# Mutating a minibinder against a purine nucleoside phosphorylase

The target is purine nucleoside phosphorylase from an unclassified Candidatus Omnitrophota organism, possibly just one domain of it.

Target sequence: MLSVATKRTQAARFAHWRPGLWRFHLPEAGGVWAGVTDRTGSLESLQTAAVFPQGMVMAGQVHGASIASVERIRAPGRPIAGCDALVTQTLGLGLAIRSADCLPLFVWDPVQGVVGMAHAGWRGLAAALPCRLIRFLQQRYHTRPGDLWVGIGPSIRACCYDVGPAFESRLAPWVQEERGRRTCDLIACAAAQLREAGVAAHRVLDSGQCTACEPDRWYSLRREGEACGRLISCIGFRT

Starting minibinder: MQKFLPKLQDSEGETLFAVLFKKDGKEYVAIMDKEGKLYVKPKEEVVKDYALIFVDDFQFKELPEEEKENFRKLVEIAKSL

The two are predicted to dock like this:
């Protein structure tokens, strides 16, 4: 049965790796590491286990759709302001974002040797951040979208993402009503944008992890409120 | 009409928009500081002290109109060099 075999293959591509750490097994990855902390992990434990010799840089994350290409760290410990996505070709540089419910998008171009890390909430999705990221890679690095792999990390899924009647109209195609609940499917929105930008459907690897459904594993802003911690997602060439 | 806008990041993490241009086969960076003073330096000297970051135009579109106009002036100055 095709669905059973496909399920097992996809499930093996995002898995627990070490205490507090989960990772994608990206096809054609070479020396690329892509992973995320769970609620028992930390930035320190990630940096200890997934060493990036050139350091790790975070996006500033303003819930926008700006992308920055960064080739080295000048201000250690300081995020890159004004962006919600980072890209690089620099070996040994890790790119990171923080999240609790918003979509972590991991991007890997094995042909051009480029990695990307994006933070996509509903505002970023409405501003077409996934599509803009693919376009940025095409224009700056000559990426062919068909060569890309994309991972979607732990995030809030349609099963838990209740939205109000005044929710963003640009996301209306992804809003559904079921048994009196009005929800939005942010994953379907991101996947549609990636497909429109030329990423093959089989190259989009969904972690399948709803942050709000698994409170023992993932931080969720929806579940826990403003005091909750953040998951750290990171991608980079380790060498 | 640049597709990618250069920014310089200093050691404190502060960034500002810059213009890259070529003259006689050599690359230069033009910036305008917070006080409005113009600086033009070879790219190879600038990258010793700054990280060069490239962003799409989304951040630029969000700037106050005064800052956009200052950048447009910087672009015109760079063309004349």
């Amino acid at each position: 049965m095709l669905s059973v075999a496909t399920k097992r293959t996809q499930a093996a591509r995002f898995a627990h790796w070490r205490p507090g750490l989960w990772r994608f097994h990206l096809p054609e990855a070479g020396g690329v590491w892509a992973g995320v902390t769970d609620r028992t992990g930390s930035l320190e434990s990630l940096q200890t286990a997934a060493v990036f010799p050139q350091g790790m840089v975070m996006a500033g994350q303003v819930h926008g759709a700006s992308i920055a290409s960064v080739e080295r760290i000048r201000a250690p410990g300081r995020p890159i302001a004004g962006c919600d996505a980072l890209v690089t070709q620099t070996l040994g540089l890790g790119l990171a974002i923080r999240s609790a419910d918003c979509l972590p998008l991991f991007v890997w171009d094995p042909v051009q040797g480029v990695v990307g890390m994006a933070h996509a909430g509903w505002r970023g999705l409405a501003a077409a951040l996934p599509c803009r990221l693919i376009r940025f890679l095409q224009q700056r690095y000559h990426t062919r979208p068909g060569d890309l792999w994309v991972g979607i990390g732990p995030s809030i899924r349609a099963c838990c993402y209740d939205v109000g009647p005044a929710f963003e109209s640009r996301l209306a195609p992804w809003v559904q009503e079921e048994r009196g609940r009005r929800t939005c499917d942010l994953i379907a929105c991101a996947a549609a944008q990636l497909r429109e930008a030329g990423v093959a459907a089989h190259r989009v690897l969904d972690s399948g992890q709803c942050t709000a459904c698994e409170p023992d594993r993932w931080y969720s802003l929806r579940r826990e409120g403003e005091a909750c911690g953040r998951l750290i997602s990171c991608i980079g060439f380790r060498t | 009409m640049q597709k990618f806008l250069p920014k310089l990041q200093d050691s404190e993490g502060e960034t500002l928009f810059a213009v890259l241009f070529k003259k006689d086969g050599k690359e230069y960076v033009a910036i305008m500081d917070k006080e409005g003073k113009l600086y033009v330096k070879p790219k190879e000297e600038v990258v010793k002290d700054y990280a060069l970051i490239f962003v799409d135009d989304f951040q630029f579109k969000e700037l106050p109109e005064e800052e956009k106009e200052n950048f447009r002036k910087l672009v015109e100055i760079a063309k004349s060099l």

Every structure and every effect on binding described here was predicted by computer, not measured.

## The binder's fifth strand and its surroundings

The first mutant of the starting template carried Leu52Phe, in the binder's fifth strand, where leucine had no steady contact with the target. The modelled interface deteriorated sharply, and the binder could no longer be placed reliably. The contacts do not explain this, though the larger ring may have disturbed the strand's own packing.

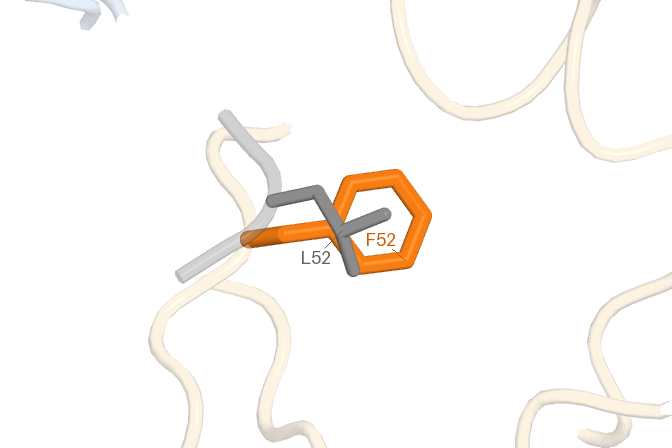
Leu52Phe overlaid on the template's pose, with the old side chain in gray and the new in orange; target residues, blue in these close-ups, are too distant to appear here. Only one of the repeated predictions is pictured each time, with dashes for its possible hydrogen bonds; only those that persist from model to model count as bonds in the text.

Gln59Asn shortened a side chain in the binder's second helix. The glutamine had rested against the target's Ser66 and Gly82, hydrogen bonding to the former and to the backbone of the latter. The mutation was predicted to diminish binding. Asparagine kept the bond to Ser66 but lost Gly82, probably because it is one carbon shorter. Elsewhere, the binder's Ala51 met the target's Arg72, while its Glu12 lost a salt bridge to Arg78 and its Asp56 a hydrogen bond to Ser66.

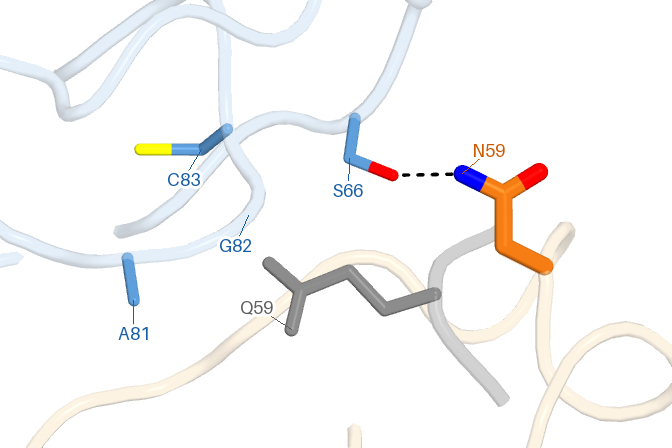
Gln59Asn with the target's Ser66, Ala81, Gly82 and Cys83.

Leu52Glu put a negative charge in place of the binder leucine that had no lasting target contact. The modelled interaction got much weaker, with no dependable binding pose. Since both an aromatic and an acid fared badly in this template, the leucine may have been supporting the binder's local structure.

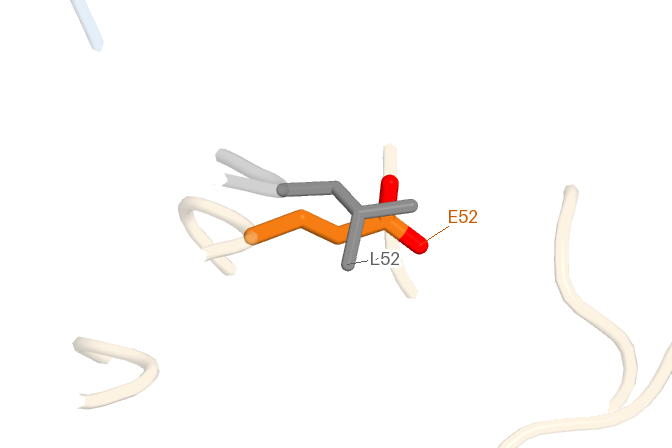
Leu52Glu overlaid on the template's pose, with no target residue near enough to show.

Asp49Arg reversed a charge in the loop leading into the fifth strand, where the binder's aspartate made a backbone hydrogen bond with the target's Arg74. This was expected to reduce affinity, and the binder's position became uncertain. A backbone bond does not require a particular side chain, but a positive charge may be unwelcome near the target's Arg72, Arg74 and Arg78.

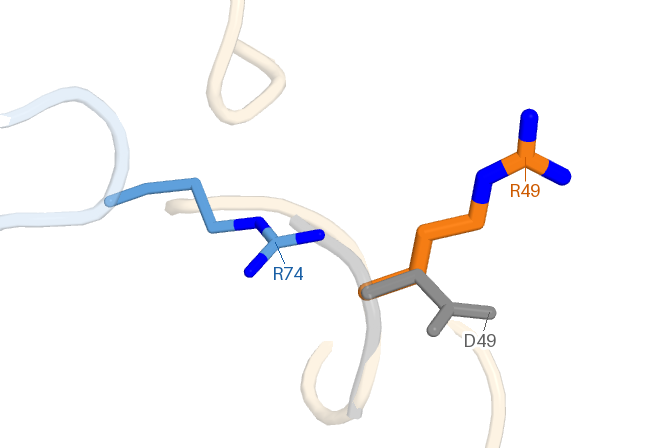
Asp49Arg overlaid on the template's pose, beside the target's Arg74.

Gln59Asp replaced the binder glutamine that spanned the target's Ser66 and Gly82. It was predicted to destabilize the complex, and no trustworthy pose emerged. Aspartate is as short as asparagine and also lacks an amide to donate hydrogen bonds, so insufficient reach is a plausible explanation for both.

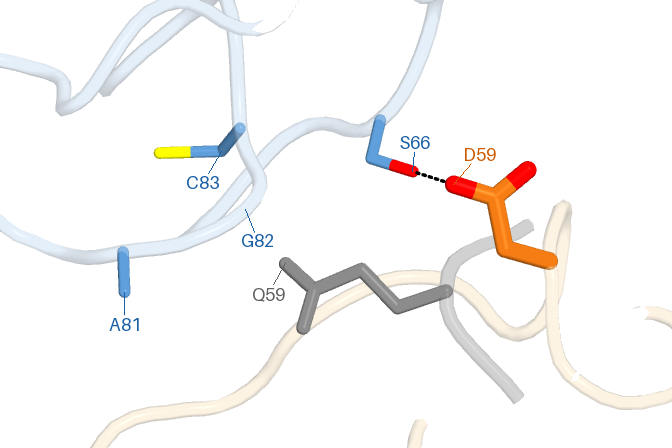
Gln59Asp with the target's Ser66, Ala81, Gly82 and Cys83.

Phe54Gln changed a fifth-strand residue with two roles: its backbone paired with the target's Ser69, and its ring lay against the target's Arg140. The modelled interface deteriorated severely, leaving the binding mode unresolved. Glutamine can make the same backbone bonds, so the loss of the broad, hydrophobic ring was the likelier cause.

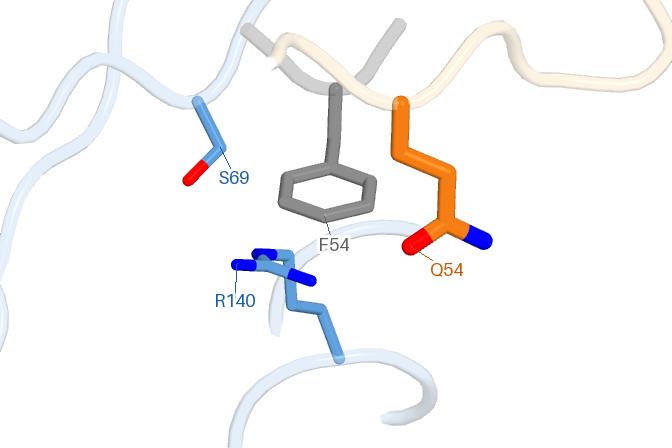
Phe54Gln overlaid on the template's pose, with the target's Ser69 and Arg140.

Asp49Gly and Ile53Leu came together. The binder's Asp49 had its backbone bond to the target's Arg74, while its Ile53 nestled against the target's Val70 and Ile80. The pair was predicted to diminish binding greatly, and the binder found no convincing position. Glycine could loosen the loop, and leucine favors a strand less than the beta-branched isoleucine does, but their effects cannot be separated.

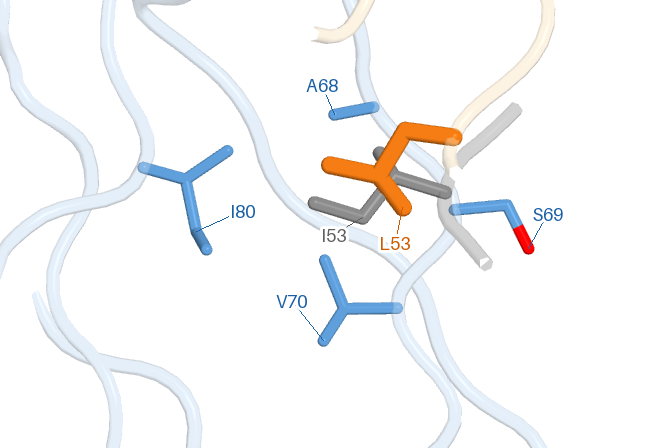
Ile53Leu from the double mutant, overlaid on the template's pose, with the target's Ala68, Ser69, Val70 and Ile80.

## The binder's helices and the loop near the target's Arg132

Phe58Glu exchanged a ring for an acid in the binder's second helix, where phenylalanine had leaned on the target's Ala65, Ser66 and Arg132. The modelled interaction got stronger, and this mutant became the template.

The glutamate itself made no steady contact, but the whole binder shifted. Its Phe4 left the target's Arg140 for Arg132 and Arg135, and its Gln9 gained a hydrogen bond to the backbone of the target's Ala81. The binder's Glu12 lost its salt bridge to Arg78, and its Val47 lost a backbone bond to Arg72. The strand pairing also slid, so that the target's Ser69 now partnered the binder's Leu52 instead of Phe54. Removing the ring may have allowed this new seating, perhaps helped by an acid's general attraction to an arginine-rich surface.

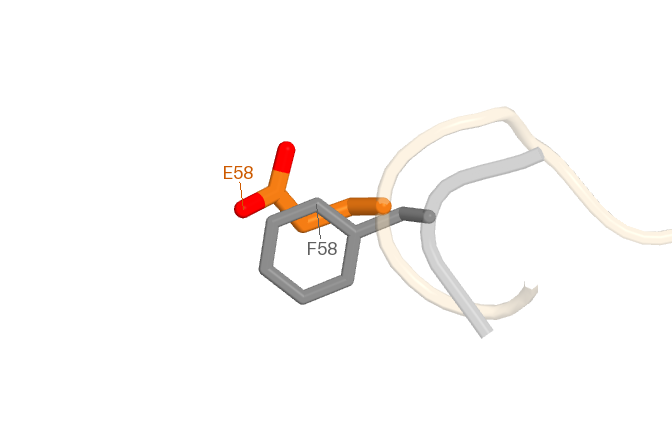
Phe58Glu, with the previous binder overlaid on the new pose and no target residue near enough to show.

Asp56Ile altered the binder loop just after the fifth strand. In the new pose, the aspartate touched the target's Ala65, hydrogen bonded to that residue's backbone and made a backbone bond with Ser66. The mutation was expected to reduce affinity. Isoleucine lay against the target's Arg132 instead. The binder's Ile53 and Phe54 gained contacts with the target's Ile80 and Arg140, respectively, while its Phe4 lost Arg135. The added packing apparently did not repay the lost hydrogen bonds.

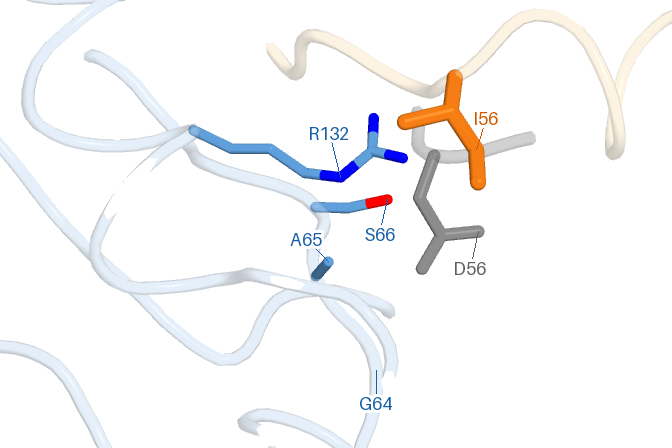
Asp56Ile with the target's Gly64, Ala65, Ser66 and Arg132.

Val47Glu introduced an acid in the binder's first helix, where valine touched the target's Glu71. Predicted binding was essentially unchanged, and the template stayed as it was. The glutamate kept the contact, though it brought two negative charges close together. Perhaps this spot is exposed enough for water to soften the repulsion.

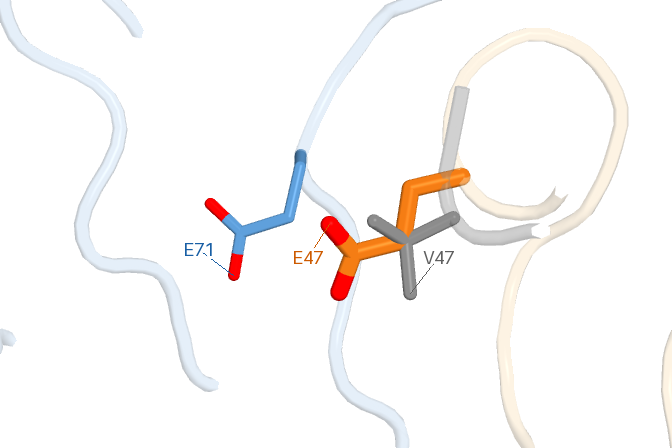
Val47Glu beside the target's Glu71.

## The paired strands and neighboring contacts

Leu52Phe and Val55Ile were combined in the Glu58 template. Here the binder's Leu52 paired backbone to backbone with the target's Ser69, and its Val55 made a backbone hydrogen bond with the target's Arg132. The double mutant was predicted to stabilize the complex, and both mutations were carried forward.

Phe52 preserved the pairing, Ile55 only grazed the target's Ser66, and the binder's Phe4 lost contact with Arg132. These contacts offer no clear reason for the gain, and neither mutation can take the credit alone. Leu52Phe had been very damaging in the starting design, so its effect probably depended on the shifted pose, the accompanying isoleucine, or both.

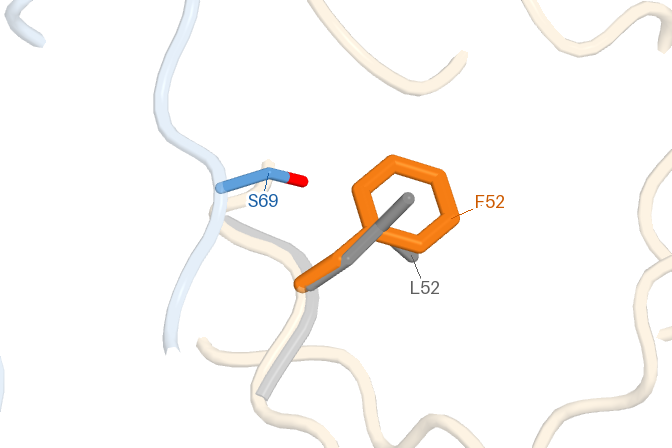
Leu52Phe from the double mutant, beside the target's Ser69.

The next mutant joined Glu27Ile with Phe54Ser. Glu27, in the binder's third strand, formed a salt bridge with the target's Arg140. The binder's Phe54 now paired with the backbone of the target's Ile67 and rested its ring on Phe136. The modelled interaction got far weaker, and no reliable pose remained. Losing either the charge pair or the aromatic contact could account for this.

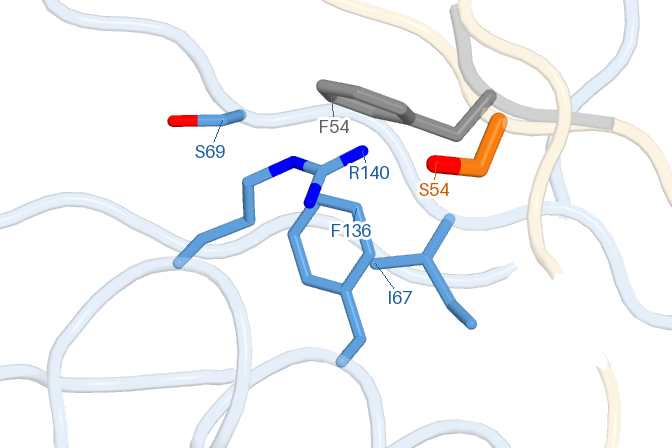
Phe54Ser from the double mutant, with the target's Ile67, Ser69, Phe136 and Arg140.

Gln59Asn was tried in the current template, where the binder's glutamine hydrogen bonded to the target's Ser66. It was predicted to destabilize the complex severely, and the binder's placement became doubtful. This again suggested that side-chain length matters, although that one bond hardly explains so large an effect.

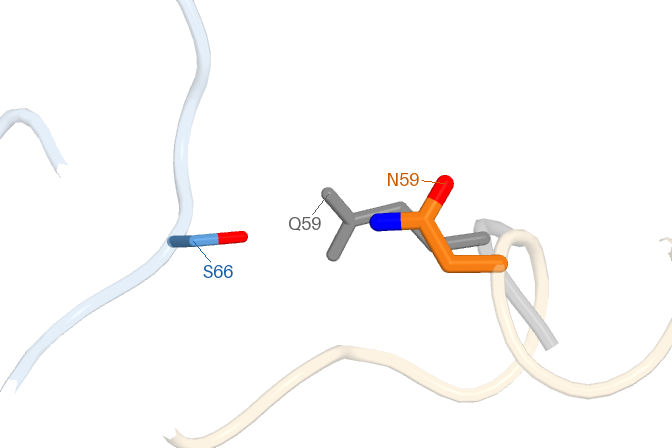
Gln59Asn beside the target's Ser66.

Glu12Tyr was paired with Leu20Ala. Glu12, in a binder loop, made a backbone hydrogen bond with the target's Arg78, and Leu20, in the binder's second strand, pressed against the target's Arg140. Together the mutations were expected to reduce affinity steeply, and the complex had no well-defined arrangement. Alanine may have left a gap beside Arg140 or within the binder, and tyrosine removed an acid from a basic neighborhood. Either could have been responsible.

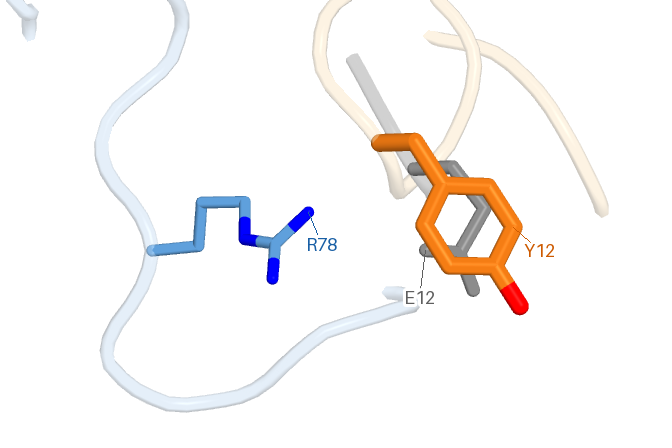
Glu12Tyr from the double mutant, beside the target's Arg78.

## The face of the target's helix

Phe54Gln was made in the current template, removing the binder ring that lay on the target's Phe136, at the position paired with Ile67. The modelled interface deteriorated drastically, with no credible pose. This single mutation was costly in both poses, which suggests that the ring itself mattered, whether it faced the target's Arg140 or Phe136.

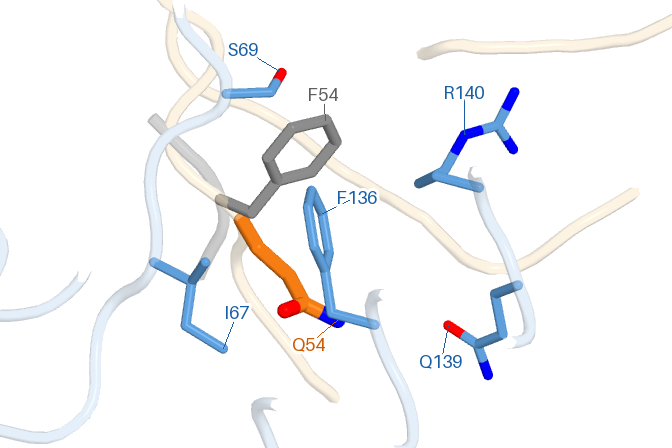
Phe54Gln with the target's Ile67, Ser69, Phe136, Gln139 and Arg140.

Pro6Phe changed the binder's first strand, where proline had no persistent contact with the target. It was predicted to boost binding substantially, and the mutant became the template. The new ring settled on the target's Phe136, while the binder's Phe4 gave up Phe136 and gained Arg140. Phe6 probably helped by covering more of this hydrophobic patch alongside Phe54. Replacing proline also restored a backbone NH, which may have made the strand more regular.

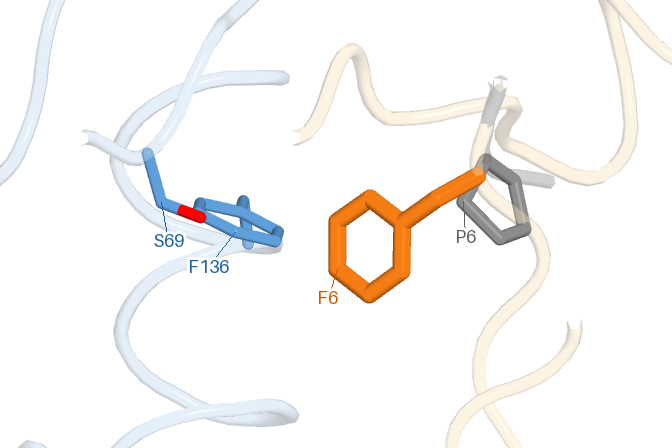
Pro6Phe with the target's Ser69 and Phe136.

## The resulting interface

The best design overall carried Pro6Phe, Leu52Phe, Val55Ile and Phe58Glu. Its modelled interaction was much stronger than that of the starting design, and its interface was predicted with confidence. In this structure, the binder's Asp56 and Glu58 both formed salt bridges with the target's Arg132.

Final sequence: MQKFLFKLQDSEGETLFAVLFKKDGKEYVAIMDKEGKLYVKPKEEVVKDYAFIFIDDEQFKELPEEEKENFRKLVEIAKSL

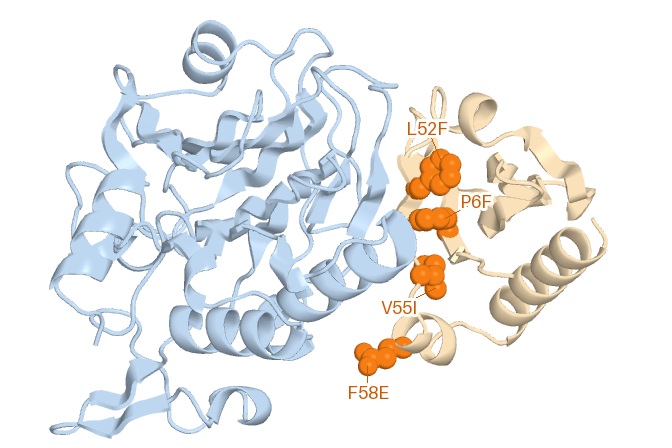
The final complex, with the target in pale blue, the binder in pale orange and the side chains that differ from the start as orange spheres.

## What the predictions favor for this target

The predictions favor a binder that pairs with the target's strand, with binder positions 52 and 54 bonded to the backbone of Ser69 and Ile67. Beside that pairing, they favor aromatic side chains on the target's helix: Phe6 and Phe54 on Phe136, and Phe4 against Gln139 and Arg140. The binder's Leu20 and Glu27 offer Arg140 a hydrophobic surface and an opposite charge, though neither was tested alone.

Near the target's Ser66 and Arg132, the preferred binder residues are polar: aspartate at 56, glutamate rather than phenylalanine at 58, and the full length of glutamine at 59. Position 47 accepted either valine or glutamate.

The predictions argue against a polar replacement for the binder's Phe54, a shorter side chain at 59 and isoleucine at 56. In the starting pose, they also disfavored arginine at 49 and glutamate at 52. Phenylalanine at 52 was favored only alongside Ile55 in the shifted pose, so a substitution is worth reassessing whenever the binder moves.